Biochemist: The target is a cupin type-2 domain-containing protein from Cloacibacillus porcorum: MKYFYHEDEVDSWRDYTGIPEIFAEDKGRFKVLSDPDSPDLFFGIYELDPGEKHVLHHHKDAAEWYYFIEGTALVRVDDQEQQCGPGTAIYMPVNAKHSIYNNGDKTIRVFWGYNKLRTYDSFVWDDEKVAKIWERVKPKGDKLAGQE

The starting antibody Fv, its heavy (H:) and light (L:) chains each numbered sequentially, is: VH: DVQLQESGPSLVKPSQTLSLTCSVTGDTSKNYAWSWIRKFPGNRLEYMGYVYDDGTTHYNPSLKSRISITRDTSKNQYYLDLNSVTTEDTATYYCANHNLSYWGQGTLVTVSA VL: DIVLTQSPATLSVTPGNSVSLSCRASQSVQKFLHWYQQKSHESPRLLIKAASESVSGIPSRFSGSGSGTDFTLSINSVETEDFGMYFCQQNKTTNYTFGGGTKLEIK

Predicted complex (target, then binder):
């Protein structure tokens, strides 16, 4: 079990699913700063460039948080939306639909995490176009997003 | 950069539906939501609402019973319908991107008998 | 709704002088307050975003300050092309609101 991480020591940024067809429609990149064998927490740093959107989705089995470090973006959680910037924390309970739209002019930096190890089955796209692509291309079984 | 242009009738009778079209050209790849704003006589601006490209909407609560904002992304067109208009709906109507950094030139709509 | 109150309603100035325009919010909007200029027969133009951030293509004589509930737009050495209406706008919440405007006119 590795306990100490630094983002500069993570070799490369990853897109959300590792699937090019999804990345065409759902932007953003992340670094994982938690142990891949962690039984309970999965977290890291997320970046989204100006004009890009992390489309509407929810997680069946996990709650999620964001904490904004840098930049501003419009964040939706269910039927509420708010402009968020540095110092803002956002809580997404299990099944809460959420999205991020970087309507600003700077890359946002967000500390994110889940209270459970993420699997592809916990990942539900609520954007109709992406959901259709995902059903065709999603990996089978318990392989986690961003695992190699 | 995007360019926006409003179109529609300049005169609408009371109790009818005001219908406007926003046509968007240019590079839309960095804009996912589109807004309608109106300016009343006397320089008062009112935000009316927006639509995401996925069809999700948000409306000003004061208009919620009368407003519909829809889109046709294949045409890069976004539509405003405002039902049951009165003379108090006389205004210049603008479309804009969601963060209000790009605006159309505006169209004056007069509501009168 | 978050009410934005702008003052003064009209501000007369001789070109070359500096002015400040006030916007007060009924509750905190953090830094999510923006300034627009609208000249006659034109659409609004974004001048200052997020209380104090510069906008590409806007002259450096325009600057903004404030956070929370009290905000100021400053115009250093007003030029003849600066006359017109000025509006503040908040997007802290998705029910965006505008101030009533300040008219900047020649003295």
């Amino acid at each position: 079990m590795k306990y100490f991480y630094h983002e500069d020591e993570v070799d490369s940024w990853r897109d959300y699913t590792g699937i090019p067809e999804i990345f065409a429609e759902d932007k953003g990149r992340f670094k994982v700063l938690s142990d891949p064998d962690s039984p309970d927490l999965f977290f890291g740093i997320y970046e989204l460039d100006p004009g890009e959107k992390h489309v509407l989705h929810h997680h069946k089995d996990a709650a999620e948080w964001y904490y904004f470090i840098e930049g501003t973006a419009l964040v939706r959680v269910d039927d509420q939306e708010q402009q968020c910037g540095p110092g803002t924390a956002i809580y997404m309970p299990v099944n809460a639909k959420h999205s991020i739209y970087n309507n600003g002019d700077k890359t946002i930096r967000v500390f994110w995490g889940y209270n459970k190890l993420r699997t592809y089955d916990s990942f539900v796209w609520d954007d109709e176009k992406v959901a259709k692509i995902w059903e065709r291309v999603k990996p089978k079984g318990d392989k986690l997003a961003g695992q190699e | 950069d995007v360019q926006l242009q409003e179109s529609g009738p300049s005169l609408v009778k009371p109790s009818q539906t005001l219908s406007l079209t926003c046509s968007v050209t240019g590079d839309t790849s960095k804009n996912y939501a589109w807004s309608w704003i109106r300016k009343f006589p006397g320089n008062r601006l009112e935000y009316m609402g927006y639509v995401y490209d996925d069809g999700t909407t948000h409306y000003n609560p004061s208009l919620k019973s009368r407003i519909s904002i829809t889109r046709d992304t294949s045409k890069n067109q976004y539509y405003l319908d405002l039902n049951s208009v009165t003379t108090e709906d006389t205004a210049t109507y603008y479309c804009a991107n969601h963060n209000l950094s790009y605006w159309g030139q505006g169209t004056l709509v007069t509501v009168s008998a | 709704d978050i009410v934005l109150t702008q003052s003064p309603a009209t501000l007369s100035v001789t070109p070359g002088n500096s002015v400040s325009l006030s916007c007060r919010a009924s509750q905190s909007v953090q830094k999510f307050l923006h300034w627009y200029q609208q000249k006659s027969h034109e659409s609004p133009r974004l001048l200052i975003k997020a209380a104090s951030e510069s906008v590409s293509g806007i002259p450096s004589r325009f600057s903004g300050s404030g956070s929370g509930t009290d905000f100021t737009l400053s115009i250093n050495s007003v030029e003849t092309e600066d006359f017109g209406m000025y509006f503040c706008q908040q997007n802290k919440t998705t029910n965006y609101t505008f101030g009533g405007g300040t008219k900047l006119e020649i003295k």

Structural biologist: All the structures and binding outcomes here are computed predictions, not measurements.

Biochemist: Tell me what L:F32L does to affinity for the target.

Structural biologist: It lowers predicted affinity sharply. L:Phe32, in CDR-L1, rests against the target's Thr72, Gln83 and Cys84, and with leucine no reliable binding arrangement emerges. That patch may need a broad, flat ring. Phenylalanine stays.

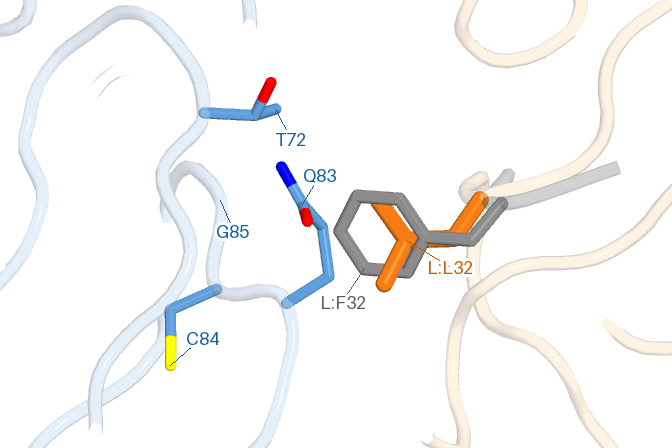
L:F32L near target Thr72, Gln83 and Cys84, with the old side chain gray, the new one orange and target residues blue. These views use one predicted model apiece and draw its polar contacts as dashes; some don't hold up in repeat predictions, and the text doesn't count them.

Biochemist: Is the L:F32Y variant going to bind worse?

Structural biologist: Yes, far worse in the prediction, so it is dropped. Tyrosine keeps the ring, yet the antibody again cannot be placed with confidence. I infer that the patch needs phenylalanine's shape and cannot accommodate an added hydroxyl.

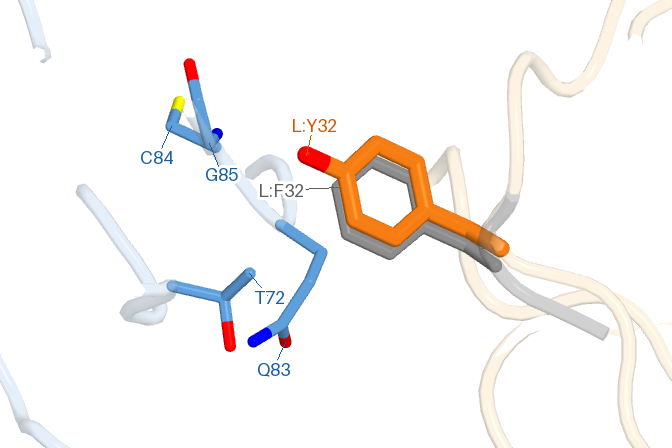
L:F32Y beside target Thr72, Gln83, Cys84 and Gly85.

Biochemist: Describe the predicted binding consequence of L:T94P.

Structural biologist: Improvement. Both residues lie against target Glu81 from CDR-L3, and the new contacts appear in CDR-H2: H:Tyr50 packs against Glu81, while H:Asp54 forms a salt bridge with target Arg76 and H:Thr56 leans on it. Proline may stiffen its loop and settle the whole interface. It joins the working design.

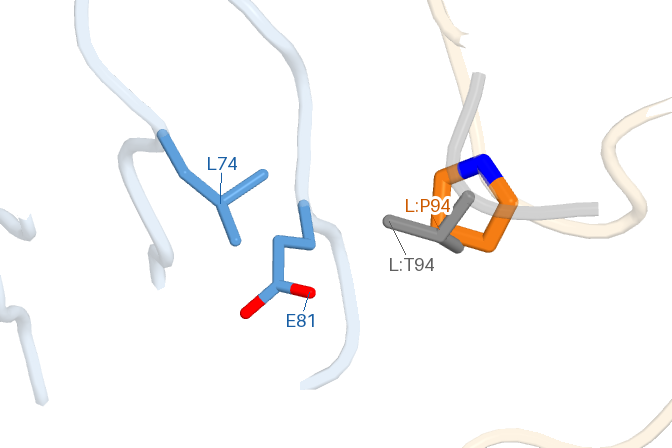
L:T94P with target Leu74 and Glu81.

Biochemist: I'm deciding whether to order H:Y32F. Does it bind better or worse than the working design?

Structural biologist: Neither; predicted binding is about the same. This CDR-H1 ring trades target Lys53 for Leu74 and Asn103, staying against Tyr101 but losing a backbone hydrogen bond to it. H:Tyr52 gains contact with Tyr101 and L:Tyr96 bonds to Glu81, while hydrogen bonds from H:Lys30 to Tyr101 and H:His98 to Asn103 disappear. Gains and losses seem to cancel, and tyrosine stays.

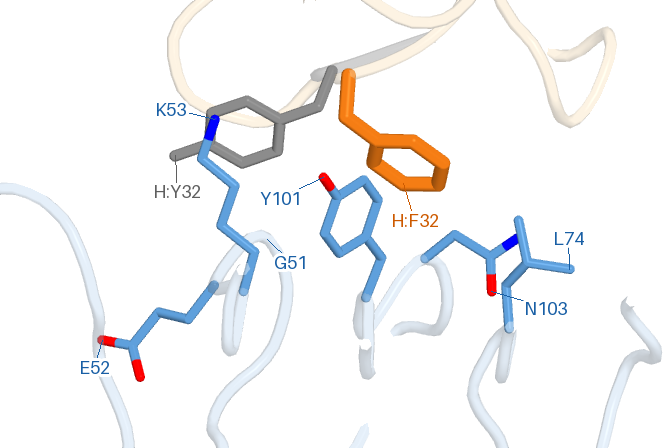
H:Y32F among target Lys53, Leu74, Tyr101 and Asn103.

Biochemist: Does L:K92Y give better affinity than the working design has?

Structural biologist: No, about equal computed affinity, so it is not adopted. Either residue at this CDR-L3 position touches target Gln82 and makes a backbone-to-backbone hydrogen bond with Gln83. That bond needs no particular side chain, which may explain the tolerance.

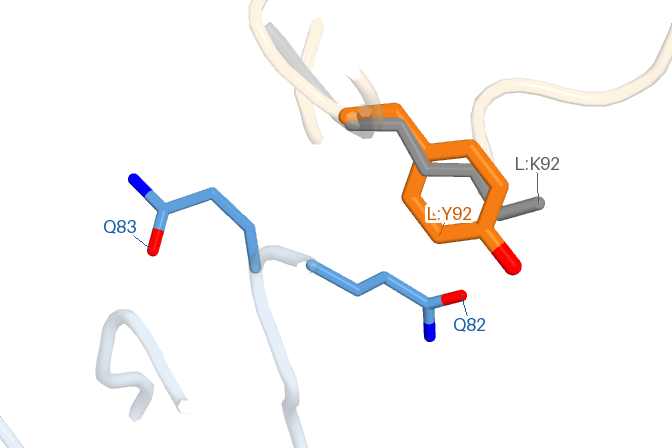
L:K92Y next to target Gln82 and Gln83.

Biochemist: Tell me what H:Y50D, H:D54Y and L:K49D together do to affinity.

Structural biologist: They lower predicted affinity greatly and leave no dependable model of the complex. In the working design, H:Tyr50 hydrogen-bonds to target Glu81, H:Asp54 pairs with Arg76, and L:Lys49 pairs with Asp105. The substitutions remove those partners and would put acids near two target acids. Repulsion is plausible, but no single change can be blamed. None is kept.

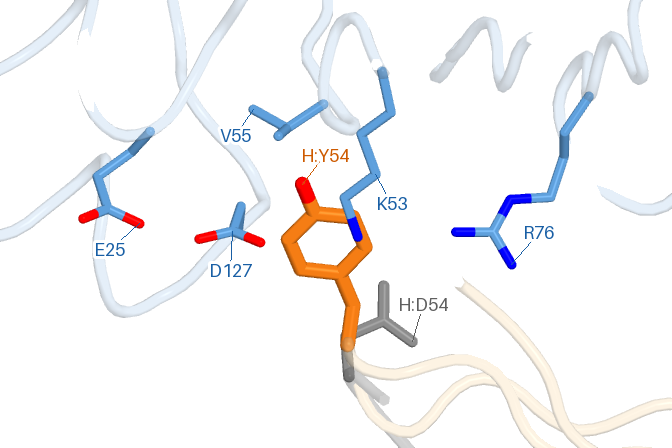
H:D54Y, overlaid on the earlier design's pose, near target Lys53, Arg76 and Asp127.

Biochemist: Is the L:K49G variant going to bind worse?

Structural biologist: No, it is expected to bind about equally. This framework position loses its salt bridge to target Asp105, and glycine makes no lasting contact in its place. The bridge apparently adds little, perhaps because water competes for both charges. The working design keeps lysine.

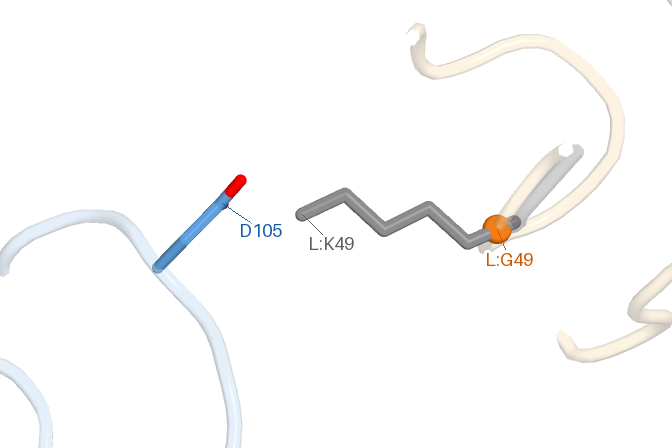
L:K49G and target Asp105.

Biochemist: What is predicted for binding with H:H98F, L:K92Y and L:T93K combined?

Structural biologist: Improvement. In CDR-H3, H:Phe98 gives up histidine's hydrogen bond to target Asn103 but stays on Leu74, a natural partner for a nonpolar ring. L:Tyr92 adds a hydrogen bond to target Gln82, which L:Lys93 touches just as threonine does.

Elsewhere, hydrogen bonds form from H:Tyr32 to the target's Gly51 backbone, H:Asn99 to Asn103 and L:Tyr96 to Glu81, while those from H:Tyr32 to Tyr101 and H:Thr56 to Arg76 go. L:K92Y alone makes little difference, but I cannot divide the credit within the combination. All three carry forward.

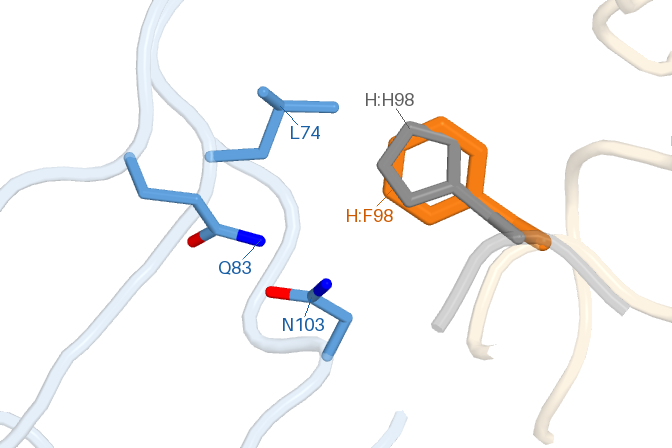
H:H98F with target Leu74, Gln83 and Asn103.

Biochemist: Suppose I order L:Y96W. Does it bind better or worse than the working design?

Structural biologist: Worse; modelled binding drops. L:Tyr96, in CDR-L3, hydrogen-bonds to target Glu81, whereas tryptophan finds no stable contact. The bulkier ring probably cannot put a donor where the hydroxyl sits. Tyrosine stays.

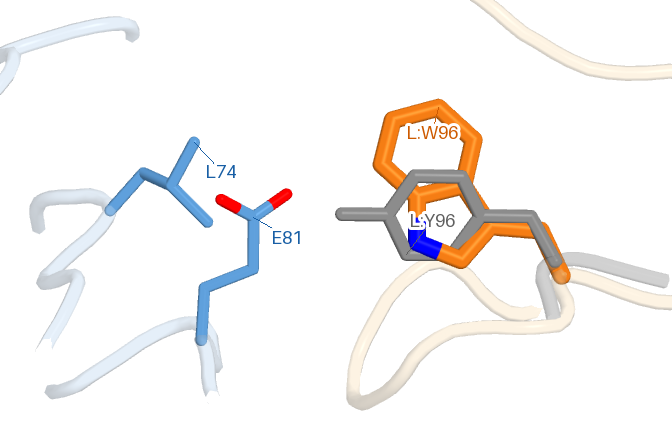
L:Y96W near target Leu74 and Glu81.

Biochemist: Do H:N31Q, H:D54T and L:Y92L together give better affinity?

Structural biologist: No, poorer predicted affinity. H:Asn31 grazes target Tyr101, and glutamine loses even that. H:Thr54 removes a negative charge near target Asp127 but hardly reaches it. L:Leu92 keeps the packing and backbone bond, losing the hydrogen bond to target Gln82.

In CDR-H1, H:Lys30 and H:Tyr32 also let go of target Gly51, and H:Tyr32 exchanges Lys53 for Asn103. These losses may outweigh any relief of repulsion, though the individual effects are unresolved. The set is discarded.

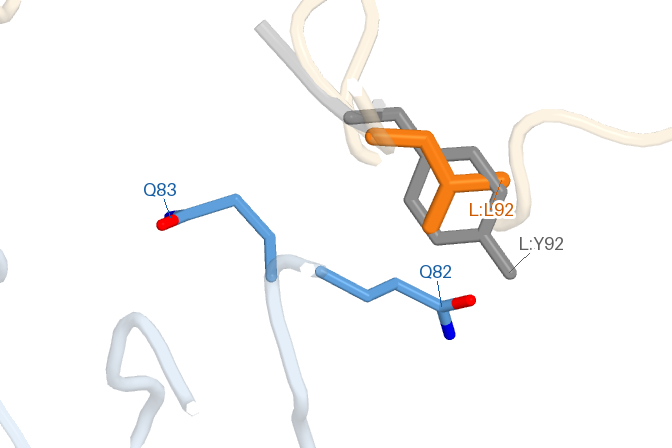
L:Y92L beside target Gln82 and Gln83.

Biochemist: Tell me what H:K30R does to affinity.

Structural biologist: It leaves computed affinity essentially unchanged. Arginine preserves the positive charge, the contact with target Gly51 and the backbone hydrogen bond to Tyr101. It loses lysine's bond to the backbone of target Pro50, which therefore seems dispensable. Lysine remains.

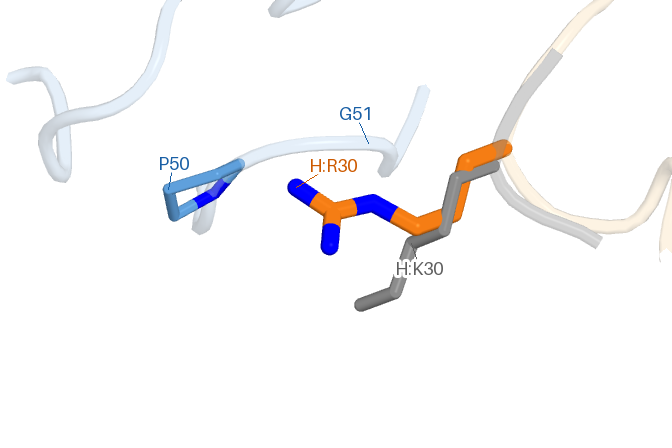
H:K30R with target Pro50 and Gly51.

Biochemist: On the current working design, is H:Y32F going to bind worse?

Structural biologist: No, it is predicted to bind better, and it is kept. Without the hydroxyl, the ring leaves target Gly51 and Lys53 and lies against Leu74, Tyr101 and Asn103. The same substitution is neutral in the earlier step, so context matters. Possibly it now completes a nonpolar cluster around Leu74 with H:Phe98, which, unlike histidine, has no bond to Asn103 to lose.

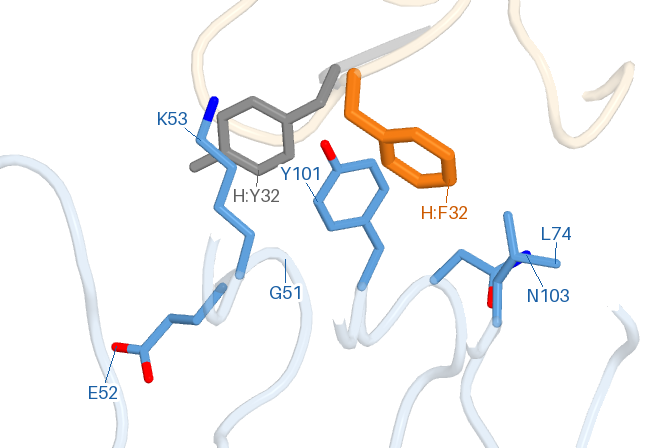
H:Y32F among target Gly51, Lys53, Leu74, Tyr101 and Asn103.

Biochemist: Give me a word for the predicted effect of H:F98R on binding.

Structural biologist: Decline, and a steep one. Arginine still reaches target Leu74, but H:Phe32 loses Leu74 and Asn103, and H:Tyr52 loses Tyr101, although H:Lys30 regains its backbone bond there. A long, charged side chain probably disrupts the nonpolar cluster. Phenylalanine stays.

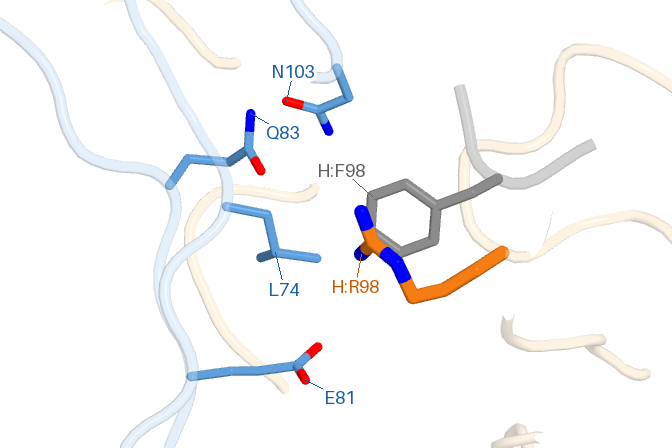
H:F98R near target Leu74, Glu81, Gln83 and Asn103.

Biochemist: I'm considering ordering H:Y52F with L:F32A and L:Y96M. Better or worse than the working design?

Structural biologist: Far worse; expected binding drops, and no trustworthy bound arrangement emerges. H:Tyr52 and L:Tyr96 both lose the hydroxyls that bond to target Glu81, and alanine removes the ring covering Thr72, Gln83 and Cys84. Earlier steps make L:F32A a suspect, but it is not isolated here. None carries forward.

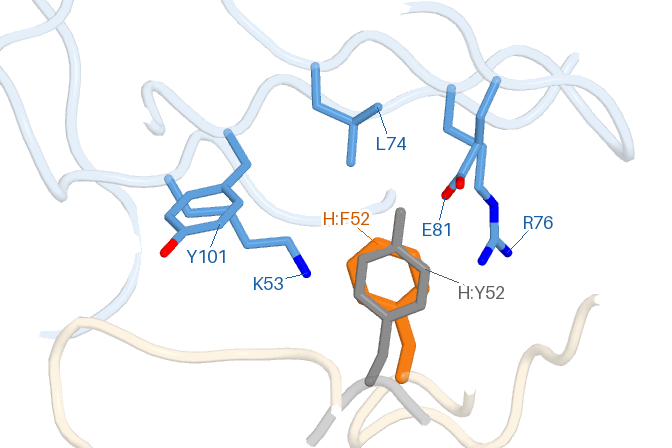
H:Y52F with target Leu74, Arg76, Glu81 and Tyr101.

Biochemist: Which design comes out best overall?

Structural biologist: The one carrying H:Y32F, H:H98F, L:K92Y, L:T93K and L:T94P. It has a confidently modelled interface and is predicted to bind far better than the start: VH: DVQLQESGPSLVKPSQTLSLTCSVTGDTSKNFAWSWIRKFPGNRLEYMGYVYDDGTTHYNPSLKSRISITRDTSKNQYYLDLNSVTTEDTATYYCANFNLSYWGQGTLVTVSA VL: DIVLTQSPATLSVTPGNSVSLSCRASQSVQKFLHWYQQKSHESPRLLIKAASESVSGIPSRFSGSGSGTDFTLSINSVETEDFGMYFCQQNYKPNYTFGGGTKLEIK

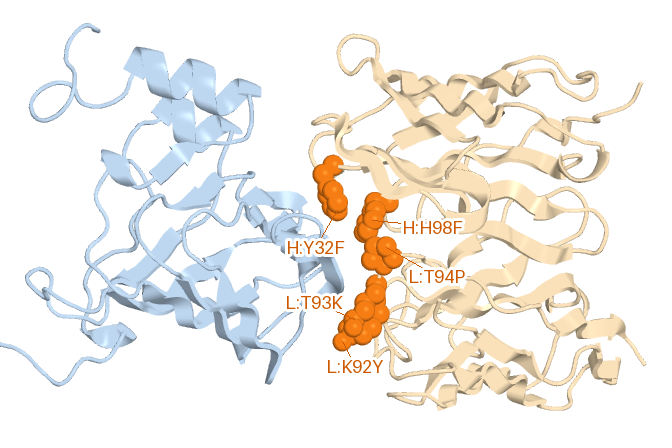
The final complex, with the target pale blue, the binder pale orange and side chains that differ from the start as orange spheres.

Biochemist: So what does this target want from a binder?

Structural biologist: The predictions favor nonpolar rings at two patches: L:Phe32 on target Thr72, Gln83 and Cys84, and H:Phe32 with H:Phe98 around Leu74. They favor hydrogen-bond donors around target Glu81, here H:Tyr50, H:Tyr52, H:His58 and L:Tyr96, with L:Pro94 packed alongside. Further hydrogen bonds join H:Thr56 to target Arg76, H:Asn99 to Asn103, and the backbones of L:Tyr92 and Gln83.

The salt bridge from L:Lys49 looks optional, and H:Lys30 tolerates arginine. The predictions argue against replacing L:Phe32, even with leucine or tyrosine, against arginine in place of H:Phe98, and against tryptophan in place of L:Tyr96. Less certainly, since those changes come in a group, they discourage adding acids opposite target Glu81 and Asp105.